The target is a CMP/dCMP-type deaminase domain-containing protein from unclassified Caudoviricetes.

Target sequence: MTPTQLCRYAATGSRDPSTKVGAVVTNADGLIVGGGFNDFPPGIPDHWWEDRELKYRGVVHAEANAILEAGRFHCLGGTIYVSAHPCRDCAKLIVASGLKKVVCPSGPWRDDPAIIATVNDAAELLQLCGIEMEEIGE

Starting nanobody, numbered sequentially along the chain: QVQLQESGGGLVQAGGSLRLSCAASAALSSFSAVGWYRQAPGKERAAAAAAFGGGATIAADSVKGRFTISRDNAKNTVYLQMNSLKPEDTAVYYCAAADRYDPNKSYWGQGTQVTVSS

In silico complex, binder last:
């Protein structure tokens, strides 16, 4: 099982009824040092999953959860594998964490102007900051 | 220097179970992550399961519901419980750990053979 396959499996843990995303962080030696999926932090009620506005207020993206699990120190020089293209905010975290490479599917996960915009912003930021991006097929 | 030693491999019939052990020469709290990796003949080494310092775990899709990683901090030991084994699970299984404080230090065991007969 490659790290790409692992992040797809991690996505199955998500309780999001519409979009399930998983992420895995490896260090420079290829060891898995972090992993996660889009989820609420502890204390958010389950009924928030059923209201789009509340869901978006509470959900932490898979990339963020995986980076938090690895810790910034173990992200230095590493790679993050994501089952969907990162959004703008997750691209900021990827850069700030010291990761050097992102592996993810190409393009937006939905044909929606807001999603297209955040995906384009993310790709621009990653390129500007010298983060290698490897886009893969489904 | 930290050493990891695997044990518990062997020959088992399909549908059977094995429990692999990884004994560490240091406290498990000295690692940010400990995981199990496997390499089948003619294939690249691939992750099977990992456990993190915060208690979260992840396992590969091909082993969903069949493999469980756990730890015993008092014995400095990490386990891989493998149930409902299939011939495609046949591989050398390695324990590996990332040092908590040095991101450039990784520790690897020597491996234990798991063979699943049909």
């Amino acid at each position: 099982m490659t790290p790409t396959q692992l992040c797809r499996y991690a996505a199955t843990g998500s309780r999001d009824p519409s979009t399930k995303v998983g992420a895995v962080v490896t260090n420079a030696d290829g060891l898995i040092v972090g992993g996660g999926f889009n989820d609420f932090p502890p204390g958010i009620p389950d009924h928030w999953w059923e209201d789009r506005e509340l869901k978006y207020r509470g959900v932490v993206h898979a990339e963020a959860n995986a980076i938090l699990e690895a810790g910034r120190f173990h992200c230095l020089g590493g790679t993050i594998y994501v089952s969907a293209h990162p959004c703008r905010d997750c691209a900021k975290l990827i850069v700030a964490s010291g990761l050097k490479k992102v592996v993810c599917p190409s393009g937006p996960w939905r044909d929606d102007p807001a999603i297209i915009a955040t995906v384009n912003d993310a790709a621009e930021l990653l390129q500007l900051c010298g983060i290698e991006m490897e886009e893969i097929g489904e | 220097q930290v050493q990891l030693q695997e044990s518990g491999g062997g020959l088992v019939q399909a549908g059977g179970s094995l429990r692999l052990s990884c004994a560490a020469s240091a406290a498990l709290s000295s690692f940010s992550a400990v995981g199990w990796y496997r390499q089948a003949p003619g294939k690249e080494r691939a992750a099977a399961a990992a456990a993190f310092g915060g208690g979260a775990t992840i396992a590969a899709d091909s082993v969903k519901g069949r493999f469980t990683i756990s730890r015993d901090n008092a014995k400095n030991t990490v386990y891989l419980q493998m149930n409902s084994l299939k011939p495609e699970d046949t591989a050398v299984y390695y324990c590996a750990a990332a040092d908590r404080y040095d991101p450039n230090k990784s520790y690897w065991g020597q491996g234990t053979q798991v063979t699943v007969s049909s």

All structures and binding outcomes described here are computed predictions, and none has been tested by experiment.

## Design 1: Ser106Gly

Relative to the starting nanobody, which is the first parent, Ser106Gly is predicted to bind worse. In CDR3, Ser106 hydrogen-bonds to target Asn27 and Asp29 and rests against Asp29 and Leu31. Glycine cannot be placed reliably in the model, but it has no hydroxyl to make these bonds, which may explain the loss. Serine stays.

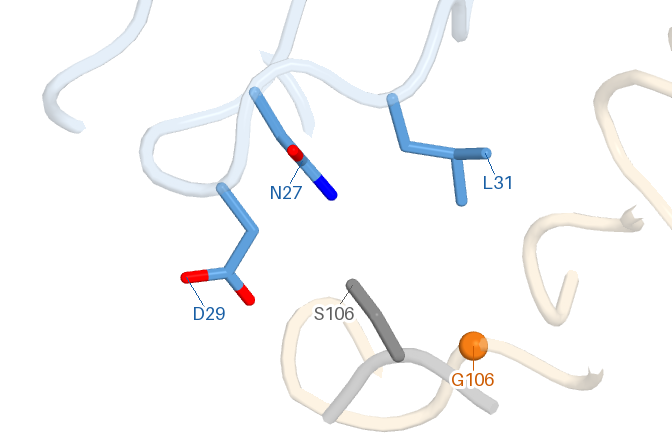
Ser106Gly, with the old side chain in gray, the new residue in orange, and target Asn27, Asp29 and Leu31 in blue. These views use one predicted model apiece and draw its polar contacts as dashes; the description keeps to bonds found in a majority of the models.

## Design 2: Ser32Gln

The Ser32Gln variant's predicted engagement with the target intensifies greatly. Serine at this CDR1 position reaches only target His74. Glutamine still lies against His74, but also meets Val33 and Ala70 and hydrogen-bonds to the target backbone at Val33, Glu69 and Ala70. Its length apparently carries an amide to main-chain groups that serine cannot reach. This design becomes the parent.

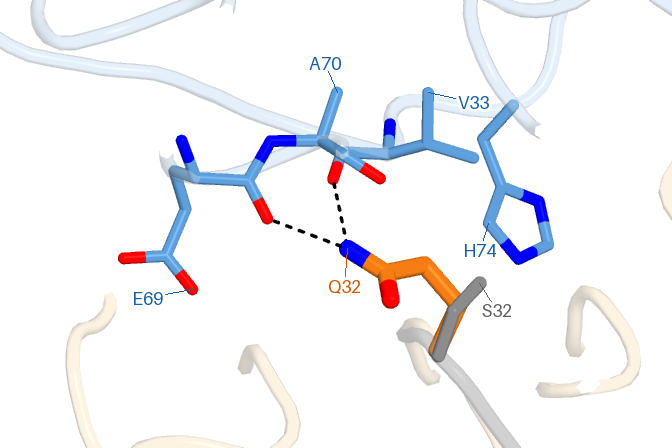
Ser32Gln beside target Val33, Glu69, Ala70 and His74.

## Design 3: Asp102Gly

With Asp102Gly, predicted binding weakens. Asp102 in CDR3 has no persistent contact with the target, and glycine only grazes target His74, while the binder's neighbouring Pro103 loses its contact with that histidine. A more flexible loop may position the proline less well. The edit is dropped.

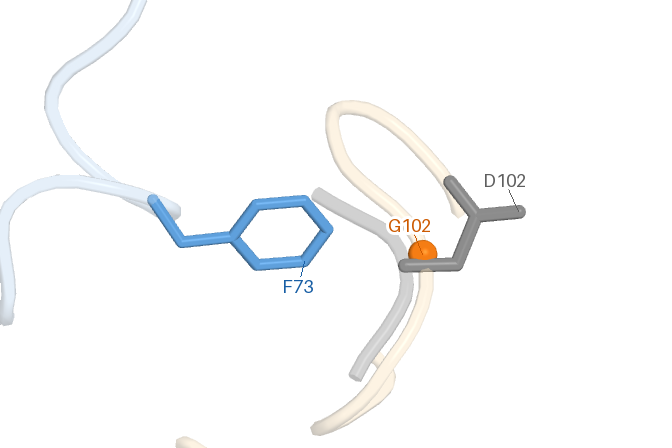
Asp102Gly shown with target Phe73.

## Design 4: Gly53Ile/Ala98Val

Following Gly53Ile/Ala98Val, the modelled complex is more stable. In CDR3, Ala98 only brushes target Asn27, Leu31 and Val33, whereas valine settles against the hydrophobic Leu31 and Val33. In CDR2, Ile53 makes a marginal new contact with target Glu69, and the adjacent Gly54 gains a backbone hydrogen bond to it.

Binder Ala96 loses contact with target Leu31, and binder Ser106 loses its bond to Asp29. Better hydrophobic filling could outweigh these losses, but neither edit is tested alone. Both pass into the new parent.

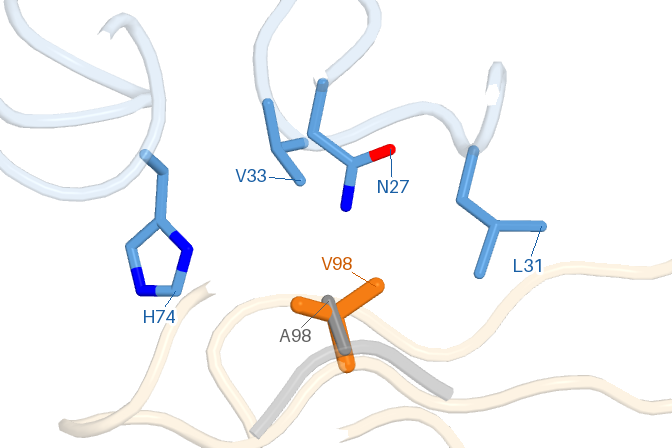
Ala98Val among target Asn27, Leu31, Val33 and His74.

## Design 5: Gln32Ser

When Gln32Ser is present, the binder's hold is expected to loosen sharply. The restored serine hydrogen-bonds to target His74 but gives up the backbone bonds to Val33, Glu69 and Ala70. A bond to the histidine appears to be a poor substitute for that network, and the parent keeps glutamine.

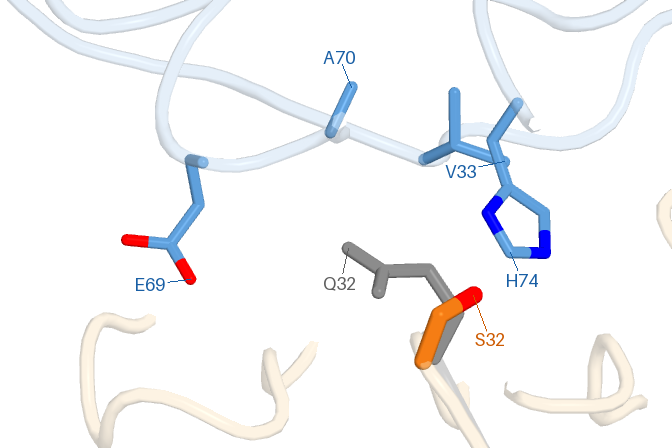
Gln32Ser beside target Val33, Glu69, Ala70 and His74.

## Design 6: Gln32Ala

Compared with the parent, Gln32Ala is predicted to bind worse. Alanine touches only target His74, and its methyl group cannot hydrogen-bond, which again points to the value of glutamine's amide. The contacts do not explain why alanine costs less than serine. The parent is unchanged.

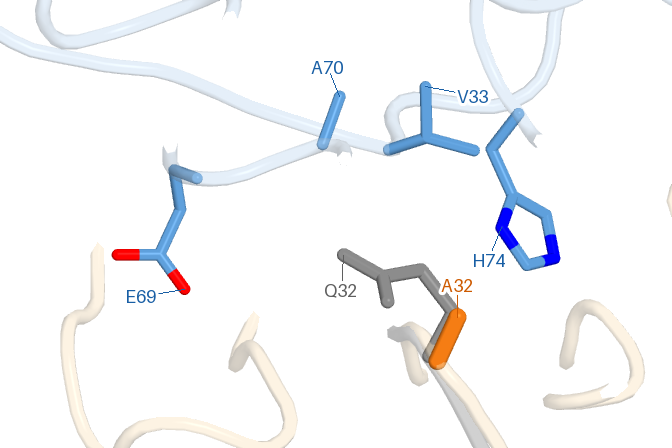
Gln32Ala with target Val33, Glu69, Ala70 and His74.

## Design 7: Phe52Val

The Phe52Val variant's computed engagement remains about steady. In CDR2, Phe52 spreads across target Ile32, Val33, Gly34, Gly35 and Glu69, while valine reaches only Gly34. Elsewhere, the backbone bond to Glu69 passes from binder Gly54 to Ala56, and binder Ala96 regains target Leu31, although contacts with target Val24 and Ala70 lapse. These adjustments may offset the missing ring. The edit is not carried forward.

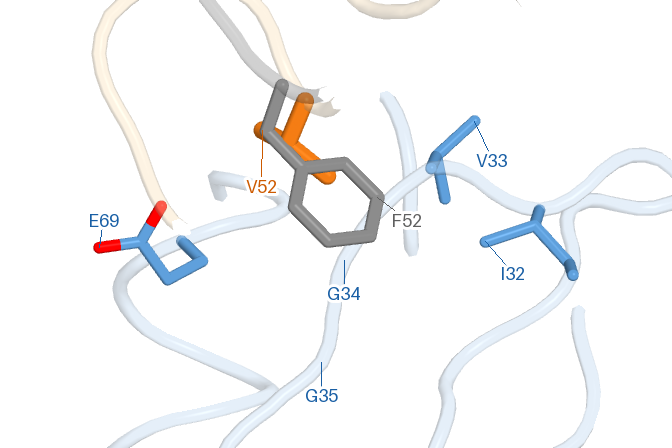
Phe52Val beside target Ile32, Val33, Gly34, Gly35 and Glu69.

## Design 8: Ala50Leu/Ile58Met

With Ala50Leu/Ile58Met, both in CDR2, modelled binding weakens. Leu50 meets target Ile32 just as alanine does, but binder Ala47 loses its contact with that residue. Met58 retains target Leu6 and Val24 and exchanges Ile32 for Gly35. The fit around Ile32 may be disturbed, though the cost cannot be assigned to either edit. Neither is kept.

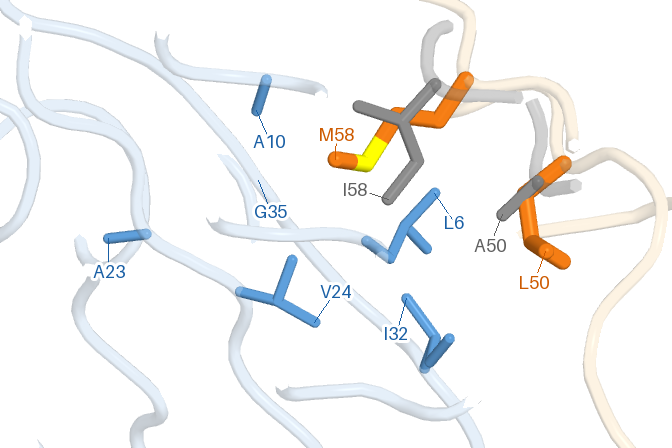
Ala50Leu/Ile58Met with target Leu6, Val24, Ile32 and Gly35.

## Design 9: Gln32Tyr

Following Gln32Tyr, the complex is predicted to be far less stable. Tyrosine takes no well-defined position, so its contacts are uncertain. A rigid ring plausibly cannot fit where glutamine reaches the target backbone at Val33, Glu69 and Ala70. Glutamine remains.

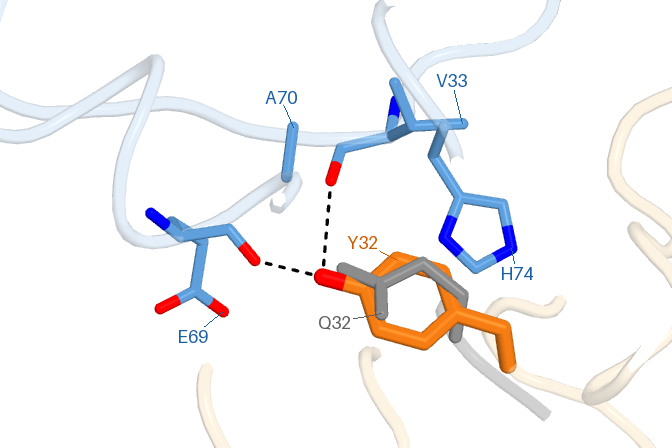
Gln32Tyr shown with target Val33, Glu69, Ala70 and His74.

## Design 10: Val98Met

Once Val98Met is introduced, the binder's hold is expected to loosen greatly. Valine sits against target Leu31 and Val33, whereas methionine keeps Val33, leaves Leu31 and extends to His74. Both side chains are hydrophobic, so the site seems to prefer a compact, branched shape. The edit is discarded.

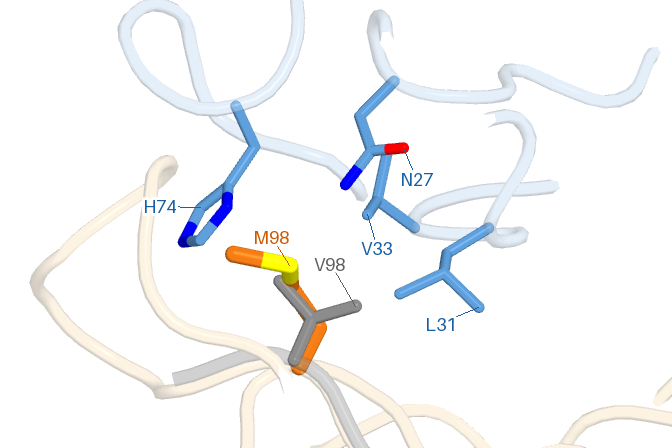
Val98Met among target Asn27, Leu31, Val33 and His74.

## Design 11: Ile58Tyr

Relative to the parent, Ile58Tyr is computed to bind worse. Isoleucine contacts the aliphatic target residues Leu6, Val24 and Ile32. Tyrosine instead lies against target Tyr9, Ala10 and Gly35 and hydrogen-bonds to the backbone of Gly35 and Gly36, while binder Gly54 loses its bond to Glu69. The new bonds apparently do not repay leaving the hydrophobic patch, and isoleucine stays.

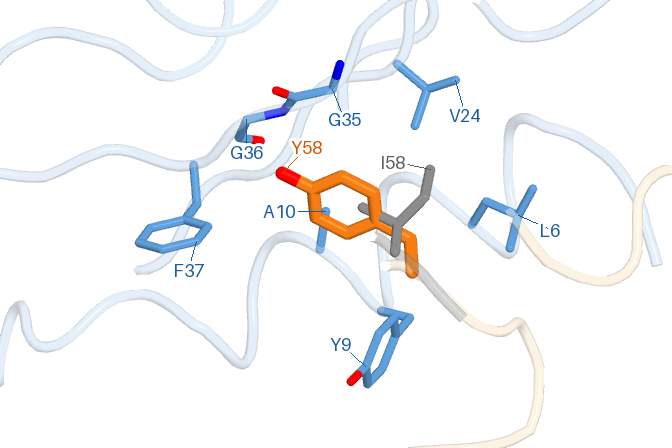
Ile58Tyr with target Leu6, Tyr9, Ala10, Val24, Gly35 and Gly36.

## Design 12: Ser106Asn

The Ser106Asn variant's predicted engagement intensifies. In this parent, Ser106 only skims target Asp29 and Leu31. Asparagine restores hydrogen bonds to target Asn27 and Asp29 and rests on Leu31, which binder Ala96 also regains. The longer polar side chain seems to bridge the gap better, despite the loss of the binder's Gly54 bond to target Glu69 and its Ile58 contact with Val24. This design becomes the parent.

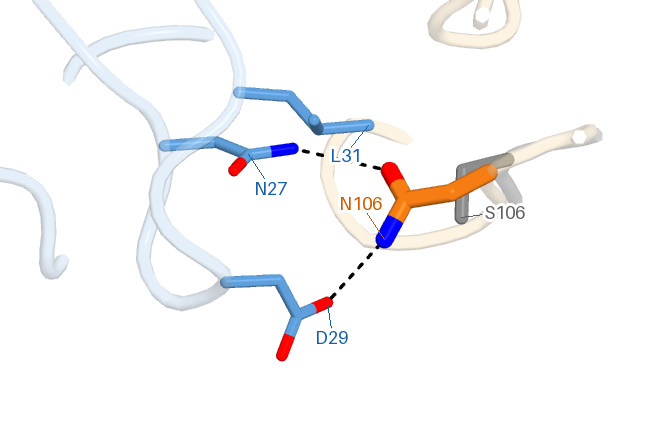
Ser106Asn beside target Asn27, Asp29 and Leu31.

## Design 13: Pro103Glu

With Pro103Glu, binding is predicted to weaken. Pro103 in CDR3 lies against target Phe73 and His74, and its backbone hydrogen-bonds to Asn27. Glutamate retains only the Phe73 contact. A flexible, charged side chain probably suits this aromatic surface less well than a ring that also restrains the loop. Proline is retained.

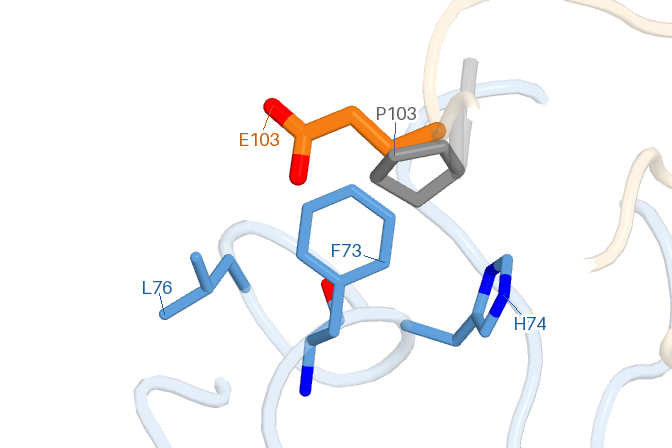
Pro103Glu near target Phe73, His74 and Leu76.

## Design 14: Ala96Leu

Following Ala96Leu, the modelled complex is much less stable. Either residue at the base of CDR3 touches target Leu31. With leucine, however, binder Asn106 loses its bonds to target Asn27 and Asp29, and binder Ala50 parts from Ile32. The added bulk may displace these neighbours, at a cost that new CDR2 contacts with target Glu69 do not cover. Alanine stays.

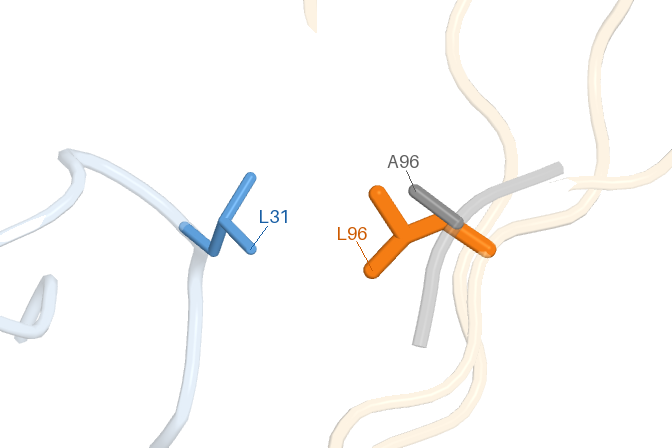
Ala96Leu beside target Leu31.

## Design 15: Gln32Ser

When Gln32Ser is present alongside Asn106, the binder's hold is expected to loosen. Serine again trades the target backbone at Val33, Glu69 and Ala70 for a bond to His74, and binder Arg100 now loses its backbone bond to that histidine. The penalty is milder than in design 5, for reasons the contacts do not reveal. The parent stands.

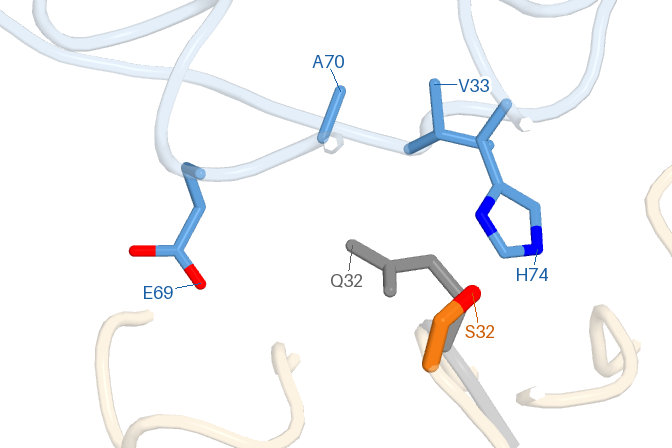
Gln32Ser with target Val33, Glu69, Ala70 and His74.

## Design 16: Val98Met/Asn104His

Against the parent, Val98Met/Asn104His is predicted to bind far worse. Here methionine keeps both target Leu31 and Val33, although binder Ala96 loses Leu31. Further along CDR3, His104 gives up asparagine's faint contact with target Asp29. Design 10 makes methionine the likelier cause, and because it retains Leu31 here, poor steric fit is a more consistent explanation than loss of that particular contact. Neither edit is kept.

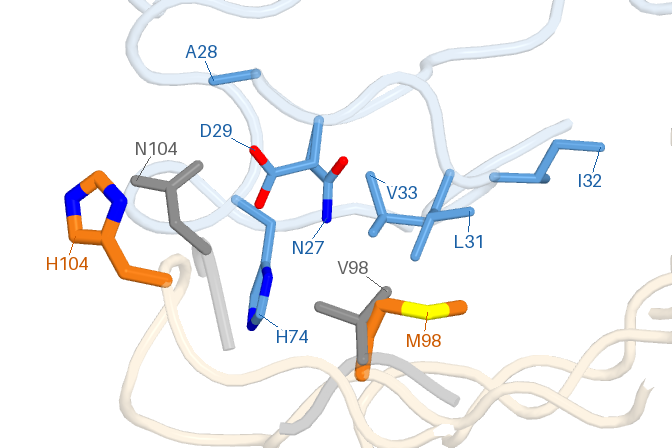
Val98Met/Asn104His with target Asn27, Asp29, Leu31, Val33 and His74.

## The resulting nanobody and the target's preferences

The best overall is design 12, which carries Ser32Gln/Gly53Ile/Ala98Val/Ser106Asn. Its interface is modelled with confidence, and it is predicted to bind far better than the starting nanobody.

Final sequence: QVQLQESGGGLVQAGGSLRLSCAASAALSSFQAVGWYRQAPGKERAAAAAAFIGGATIAADSVKGRFTISRDNAKNTVYLQMNSLKPEDTAVYYCAAVDRYDPNKNYWGQGTQVTVSS

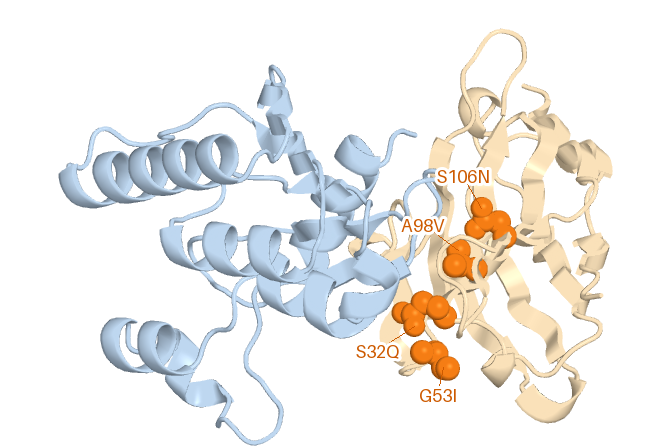
The final complex, with the target in pale blue, the binder in pale orange and the side chains of Ser32Gln/Gly53Ile/Ala98Val/Ser106Asn as orange spheres.

The predictions favor a binder that covers target Leu31, Ile32 and Val33 with closely fitting hydrophobic groups and places amides on either side. Binder Gln32 gives the largest gain, reaching the target backbone at Val33, Glu69 and Ala70, while binder Asn106 engages Asn27 and Asp29. Between them, the binder's compact Ala50, Ala96 and Val98 join framework Tyr37 and Trp108 over the hydrophobic stretch. Binder Ile58 suits the aliphatic patch around target Leu6, and binder Pro103 suits Phe73 and His74. Binder position 52 accepts phenylalanine or valine, and the separate contribution of Ile53 is unknown.

On the binder, the predictions disfavor short or aromatic residues at 32, larger side chains at 96 and 98, tyrosine at 58, glutamate at 103, and glycine at 102 or 106. Added bulk and new hydrogen bonds are not enough in themselves, and appear to help only when the side chain's length and shape match the site.